Q: The target is a HEPN domain-containing protein from Thermococcus.

Target sequence: MSYKEWLKKAEKDLILSRLSLSEGIYDYAAFHAQQCAEKALKAFLVWSSKPIKKTHDIGELIILCSQIDGEFMELFELDVDLLTAYAVEARYPTLHEPDREEAERAIELAEIALSFVKSKITSP

Starting minibinder: SEEETEMLRRRFRRMMAFLRKYLSELEGEPTPEEAEELFGMTKEEFEAFVAEFLEIGRVLMRQ

The predicted pose of the binder on its target:
């Protein structure tokens, strides 16, 4: 899968996240926000000719990207790795349900990750 | 406070590192029953660990 296909899938997850938020389905909004960030970071790895590791851990993906471009460590400062919680929550839905504020924040973090990756790919 | 928030970030990241070590990067995540064998925790203890992890995430996301 090309980096452009990864980015397209990330953008679809962001669309689904926003739609889920508007429908009051906050767990799906948060889940798709996590998926958006995951796919955006994987797109950067593919664009950089690096292998993709099967992981849902956003922090781990940030570290892998930072080995190529150290500015990716800024995503930890912006708390983007907190999105990993929603990959875990999806497996344990009875333990926690995101509310609207959480879903809105998750979308913000996904937008940060996607915009950051797009800027890196378009600013050689 | 900012110190309390930073302590929660460190705890969140440490708890995720623990989960990653024993989960096949969330793709081969064990059931609570399997977690008992892998972590030496009862099903209830593992669920409490996950619930705490998710609650810390919730607190940090609402900052």
């Amino acid at each position: 899968m090309s980096y452009k296909e990864w980015l397209k899938k990330a953008e679809k997850d962001l669309i689904l996240s926003r739609l889920s938020l508007s429908e009051g389905i906050y767990d799906y909004a948060a889940f798709h926000a996590q998926q958006c960030a995951e796919k955006a970071l994987k797109a950067f790895l593919v664009w950089s000719s690096k292998p993709i590791k099967k992981t849902h851990d956003i922090g781990e993906l940030i570290i892998l990207c930072s080995q190529i471009d150290g500015e990716f460590m800024e995503l930890f400062e912006l708390d983007v790795d907190l999105l990993t919680a929603y990959a875990v929550e999806a497996r344990y839905p009875t333990l926690h349900e995101p509310d609207r504020e959480e879903a809105e924040r998750a979308i913000e973090l996904a937008e940060i990750a996607l915009s950051f990756v797009k800027s890196k790919i378009t600013s050689p | 406070s900012e110190e309390e928030t930073e302590m929660l970030r460190r705890r969140f990241r440490r708890m995720m590192a623990f989960l990653r070590k024993y989960l096949s990067e969330l793709e081969g995540e064990p059931t609570p029953e399997e977690a008992e064998e892998l972590f030496g925790m009862t099903k209830e203890e593992f669920e409490a660990f996950v619930a705490e992890f998710l609650e810390i995430g919730r607190v940090l996301m609402r900052q």

A: Every structure and binding outcome here is a computed prediction, with nothing measured.

Q: In the first trial, does R58L make this a better or a worse binder?

A: A far worse one, by prediction. In the starting design, R58 on binder helix 3 lies against the target's H96 and E102. With leucine there, the binder cannot be placed on the target with confidence. A long, positive side chain probably suits this polar, acidic spot better than a hydrophobic one. The starting design remains the incumbent, the best so far and the basis for the next mutation.

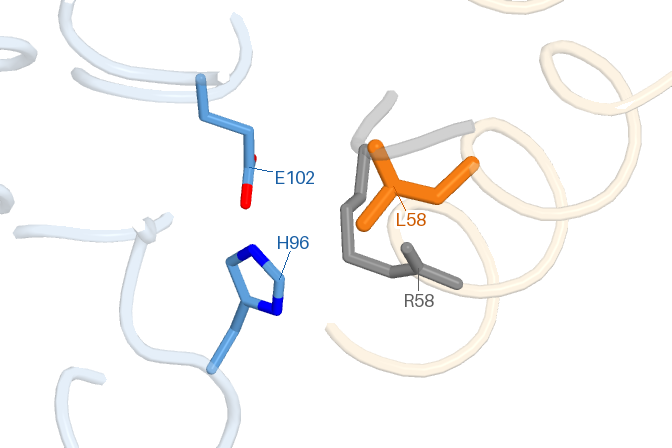
R58L laid onto the earlier pose near target H96 and E102, with the old side chain gray, the new one orange and target residues blue. In every panel, a dashed line is a polar contact in that particular model; the text counts only contacts that most of the models share.

Q: Would L54M disrupt binding to the target?

A: Yes, it is predicted to weaken binding, so leucine stays. From helix 3, the binder's L54 touches target A85, V88, E89 and H96. Methionine keeps only E89 and H96, although binder R58 gains a hydrogen bond to that histidine. The branched leucine seems to fit the nonpolar surface of A85 and V88 better.

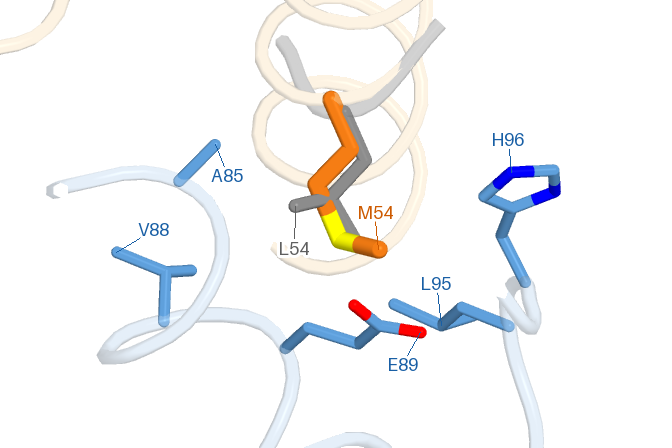
L54M among target A85, V88, E89, L95 and H96.

Q: And R58T: gain, loss, or wash?

A: A large predicted loss, and the mutation is dropped. Where the binder's arginine reaches target H96 and E102, threonine leaves no reliable model of the complex. Since threonine is polar and fares as poorly as leucine, the position probably needs arginine's length, its charge, or both.

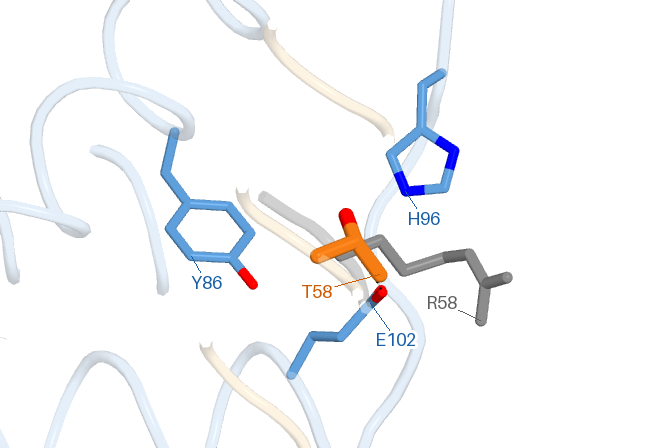
R58T with target Y86, H96 and E102.

Q: Is F12L likely to strengthen binding?

A: No, it is predicted to be about neutral, and the incumbent stands. The ring of F12, on binder helix 1, rests on target L82 and A85, while leucine only grazes L82. Elsewhere, binder M16 picks up target L82, binder S24 meets target T55, and binder R58 forms a salt bridge with target E102, while binder L54 loses target A85. The gains may offset the missing ring.

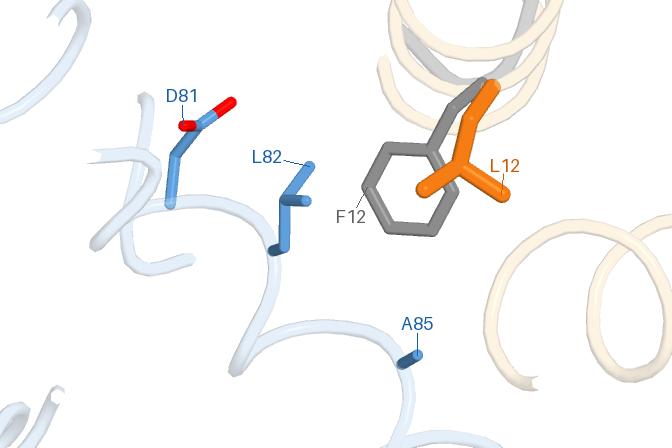
F12L beside target D81, L82 and A85.

Q: What does M61N do to affinity for the target?

A: It sharply reduces the predicted affinity, so methionine is kept. Near the end of binder helix 3, M61 nestles among target L82, Y86, R105, A106 and L109. The asparagine variant has no dependable bound arrangement. A short, polar amide is probably a poor match for this largely hydrophobic patch, where it would shed water with little in return.

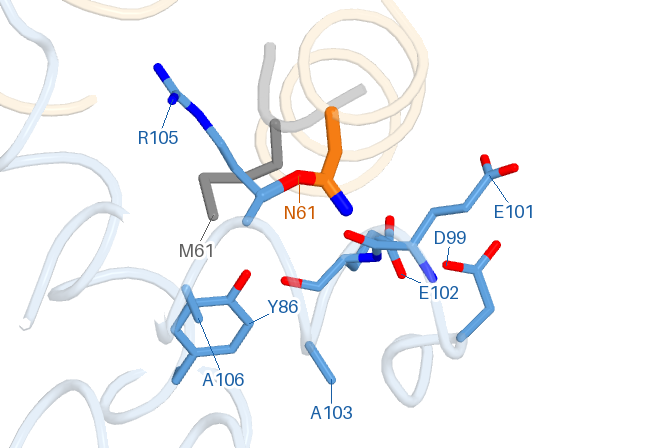
M61N near target Y86, E102, R105 and A106.

Q: Does L60Y give a better or a worse binder?

A: A much worse one in the prediction, and it is set aside. The binder's L60, also on helix 3, leans on target L82, a simple pairing of two leucines. With tyrosine, the placement of the binder becomes uncertain. The larger ring and its hydroxyl may not fit, though there are no trustworthy contacts to confirm that.

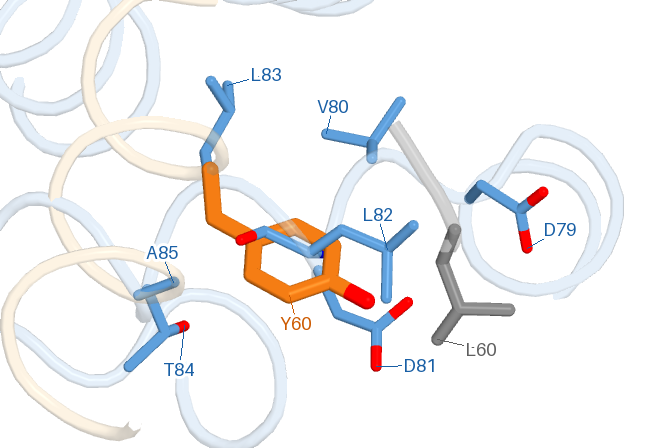
L60Y laid onto the earlier pose, with target D79 through A85.

Q: Would M16A disrupt binding?

A: No, it greatly enhances predicted binding, and this variant becomes the incumbent. On binder helix 1, M16 lies against target D57 and T84, whereas alanine hardly reaches D57. The gains come further along the helix: binder L23 forms a backbone-to-backbone hydrogen bond with target H56, and binder S24 settles against target T55. Removing the bulky methionine plausibly lets the helix sit better on this target loop. A side chain can make contacts and still be in the way.

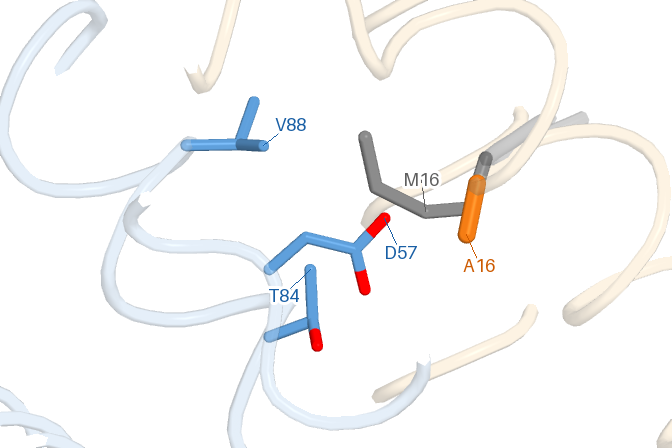
M16A facing target D57, T84 and V88.

Q: With A16 now in the binder, is F53Y a gain, a loss, or a wash?

A: A predicted loss, so phenylalanine stays. Either ring at this position on binder helix 3 contacts target A85 and V88, so the contacts alone don't explain the result. One possibility is that the added hydroxyl is unwelcome beside two nonpolar side chains.

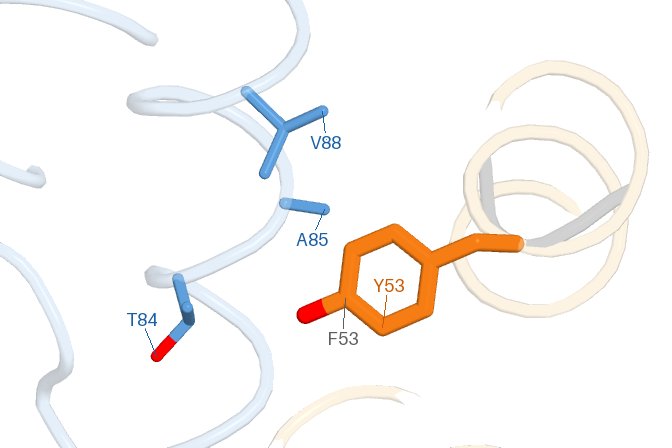
F53Y next to target T84, A85 and V88.

Q: Is R9K likely to tighten binding?

A: No, the prediction is roughly neutral, and the incumbent is unchanged. R9 on binder helix 1 both rests against target D79 and forms a salt bridge with it. Lysine keeps just the salt bridge, which suggests that a positive charge does the job in either form.

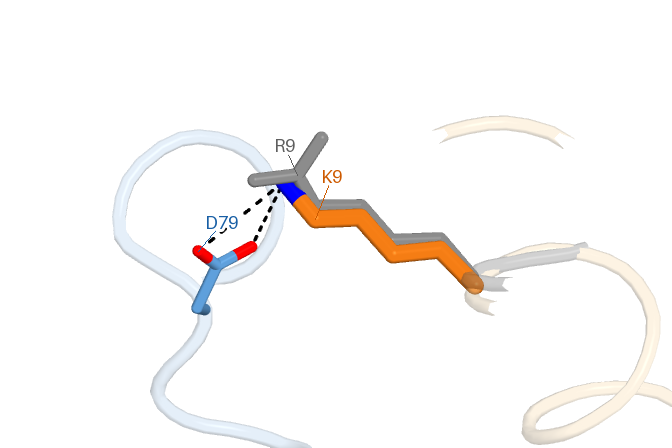
R9K with target D79.

Q: What does Y22E do to affinity?

A: It reduces the computed affinity and is not carried forward. Y22, late in binder helix 1, sits against target R91 and Y92, while glutamate finds no lasting partner on the target. Binder S24 also loses target T55, and binder E29 loses target Y92. An acid might seem a natural partner for an arginine, but this site appears to prefer the broad face of a ring.

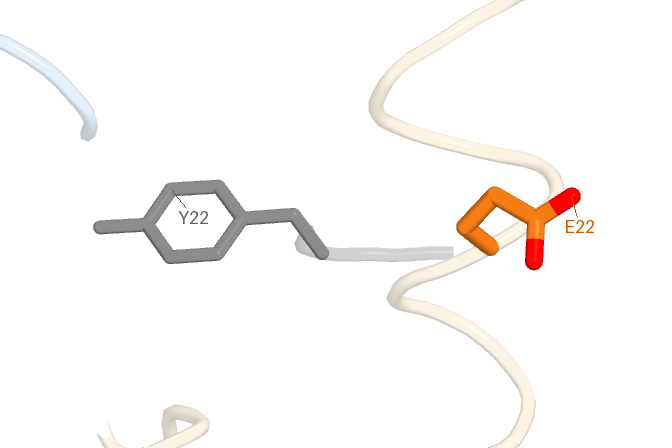
Y22E with the old binder laid onto the new pose and no target residue close enough to draw.

Q: Is the binder better or worse with R20M?

A: Worse, as modelled, so arginine remains. From helix 1, the binder's R20 forms salt bridges with target D57 and E60. Methionine touches target H56, D57 and T84 but has no charge to offer the acids. The effect spreads along the helix: binder R9 loses its packing against target D79, and binder R13 loses its salt bridge to D79 and its hydrogen bond to the backbone of target F76. The charge pairing at position 20 probably helps hold the whole helix in place.

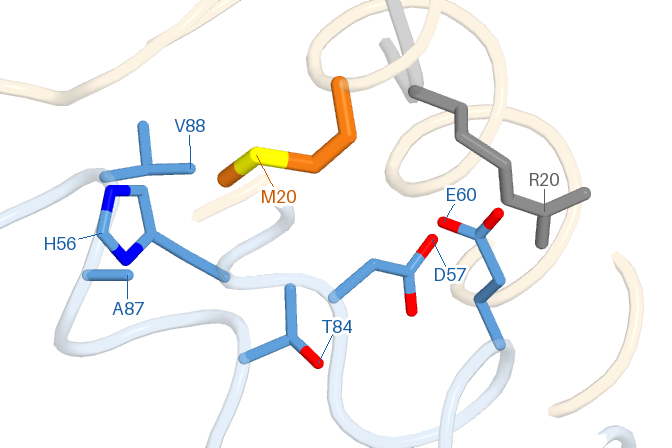
R20M among target H56, D57, E60 and T84.

Q: Would F46L disrupt binding?

A: No, predicted binding looks undisturbed, and the incumbent holds. F46 on binder helix 3 lies against target Y92, which leucine only brushes. Meanwhile binder E47 comes into contact with that tyrosine, and binder L54 with target L95. These neighbours may make up for the smaller side chain.

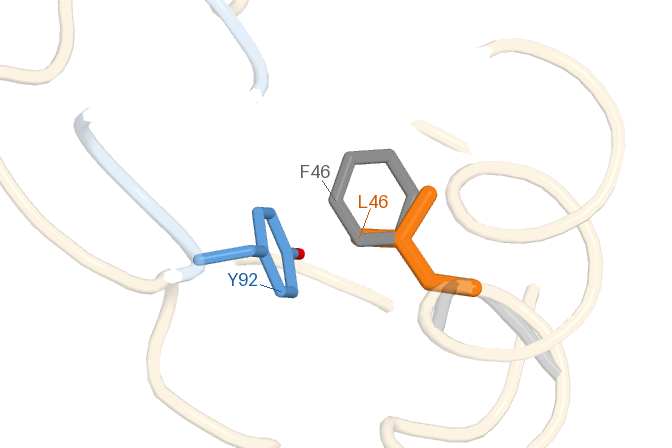
F46L beside target Y92.

Q: R13N next: gain, loss, or wash?

A: A loss in the prediction, so it is discarded. R13 on binder helix 1 forms salt bridges with target D79 and D81, lies against target F76 and donates a hydrogen bond to its backbone. Asparagine makes only glancing contact with D81, and binder R9 no longer packs against D79. The short, neutral amide apparently lacks the reach and charge to tie these groups together.

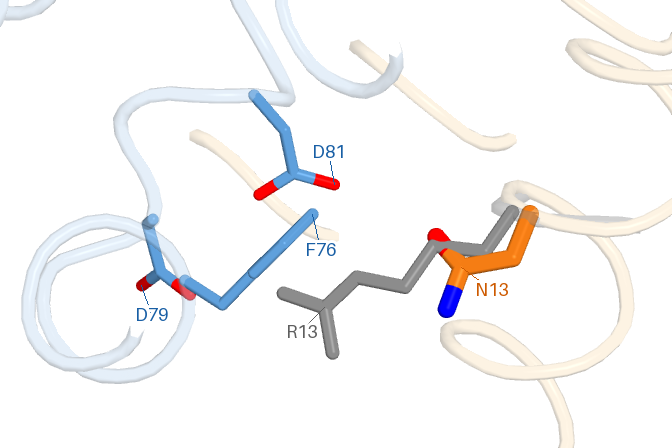
R13N near target F76, D79 and D81.

Q: Is R62K likely to strengthen binding?

A: No, it is expected to be neutral, and the incumbent keeps its arginine. At the end of binder helix 3, R62 forms a salt bridge with target D99 and touches target E101. Lysine does both and also reaches target E102. This acidic cluster seems to accept either positive side chain.

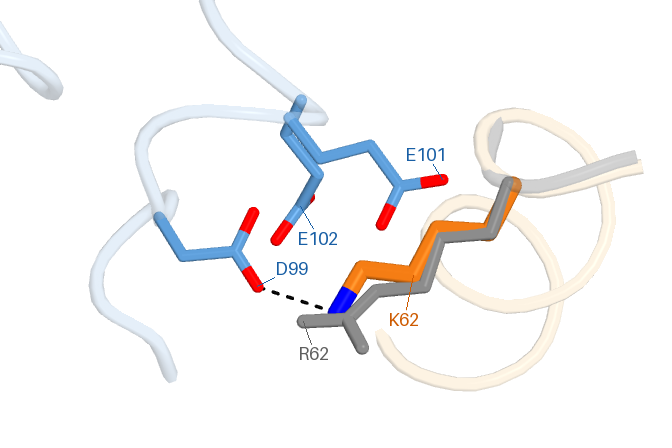
R62K with target D99, E101 and E102.

Q: What does F12L do to affinity now that the binder carries M16A?

A: It greatly reduces the predicted affinity, so the ring stays. As before, the binder's F12 covers target L82 and A85, and leucine scarcely reaches L82. This time no new contacts appear elsewhere. In the earlier trial, binder M16 moved into contact with L82, which alanine is probably too short to do. The two backgrounds differ only at position 16, so a mutation's cost can depend on a single neighbour one helical turn away.

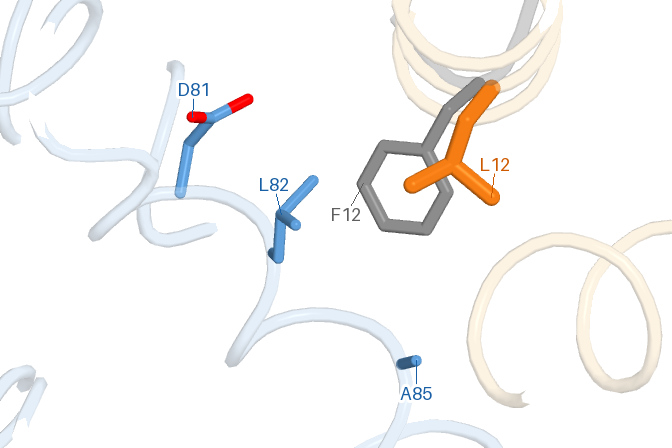
F12L in the binder carrying M16A, beside target D81, L82 and A85.

Q: Does F12Y make a better or a worse binder?

A: Neither; it is predicted to stay comparable and does not replace the incumbent. Tyrosine preserves the ring's contacts with target L82 and A85 and adds hydrogen bonding to the target backbone at D81, L82 and A85. Those bonds may only repay the cost of taking the hydroxyl out of water. The ring looks like the part that matters.

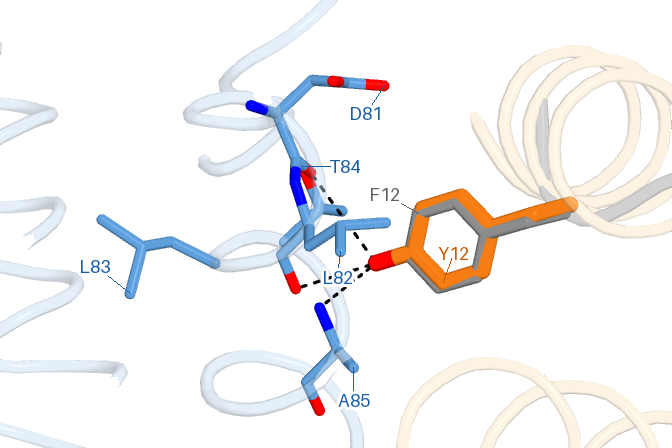
F12Y alongside target D81 through A85.

Q: Would Y22F disrupt binding?

A: No, it enhances modelled binding and joins M16A in the new incumbent. On binder helix 1, phenylalanine keeps tyrosine's contacts with target R91 and Y92, adds target V88, and makes a backbone hydrogen bond with R91. Binder L23 gains contact with target T84, and binder E27 forms a salt bridge with target K54, although binder P30 loses target Y92. Taken with Y22E, this suggests that the site favors a ring, and that the ring seats better without a hydroxyl.

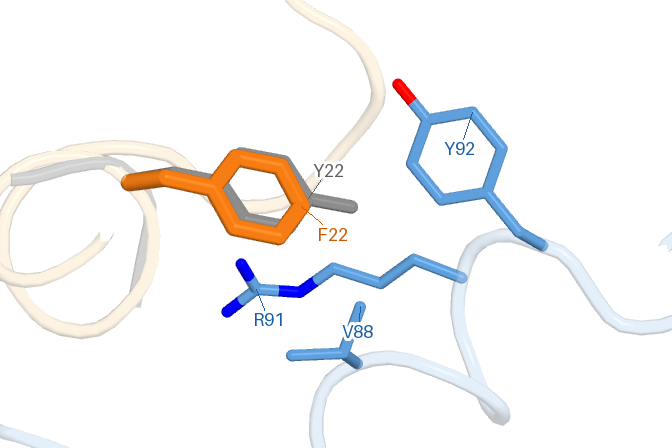
Y22F with target V88, R91 and Y92.

Q: On that incumbent, is M61I a gain, a loss, or a wash?

A: A predicted wash, so methionine stays on binder helix 3. Isoleucine keeps target Y86 and R105 and adds E102, while giving up L82, A106 and L109. Set beside the earlier asparagine variant, this hints that hydrophobic character matters more here than touching every part of the patch.

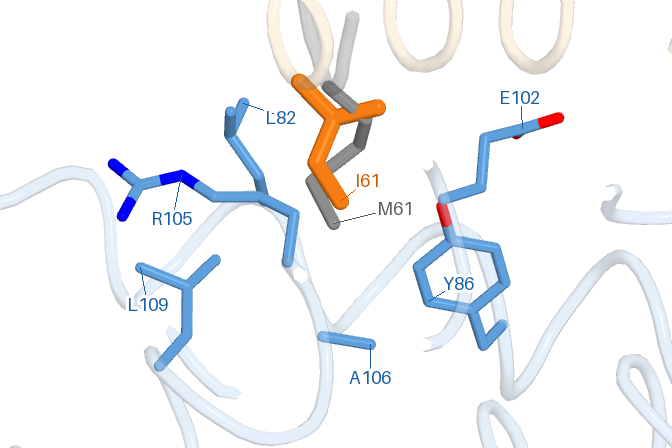
M61I among target L82, Y86, E102, R105, A106 and L109.

Q: Is R9K likely to strengthen binding with Y22F in place?

A: No, it again comes out neutral in the prediction and is not adopted. The binder's lysine retains the salt bridge to target D79 without arginine's additional packing. In both backgrounds, that packing seems to count for little.

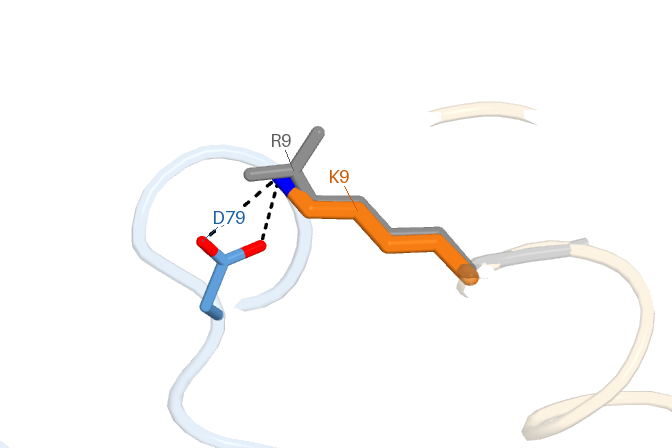
R9K in the binder carrying M16A and Y22F, next to target D79.

Q: Which design is best overall?

A: The one carrying M16A and Y22F. It is predicted to bind far better than the starting design, and its interface is modelled with confidence.

Final sequence: SEEETEMLRRRFRRMAAFLRKFLSELEGEPTPEEAEELFGMTKEEFEAFVAEFLEIGRVLMRQ

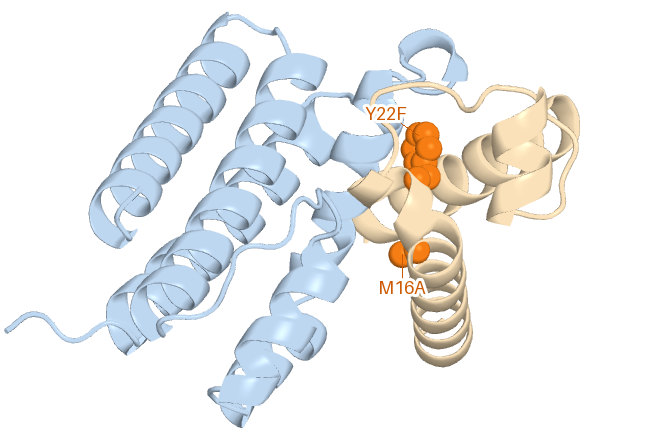
The whole final complex, with the target pale blue, the binder pale orange and the side chains changed by M16A and Y22F as orange spheres.

Q: What does this target want from a binder?

A: The predictions favor a hydrophobic centre with long, positive side chains around it. In the centre, binder F12, F53, L54 and L60 cover the target surface formed by L82, A85 and V88. Binder F22 lies against target V88, R91 and Y92, and binder M61 sits by target Y86 and R105. On the binder, phenylalanine is preferred at 22 and 53 and leucine at 54 and 60. Position 12 takes phenylalanine or tyrosine, 61 takes methionine or isoleucine, and 46 tolerates leucine.

Around that centre, binder R13 pairs with target D79 and D81, binder R20 pairs with target D57 and E60, and binder R58 rests on target H96 and E102. Arginine is favored over every replacement tried at those positions, while lysine serves about as well at binder positions 9 and 62. A small alanine is favored at binder position 16, probably because it lets helix 1 meet the target loop at T55 and H56.

The predictions argue against neutral replacements for the binder's arginines at 13, 20 and 58, tyrosine at 53 or 60, an acid at 22 and a short polar residue at 61. They also disfavor methionine's bulk at 16 and, once that position is alanine, giving up the ring at 12.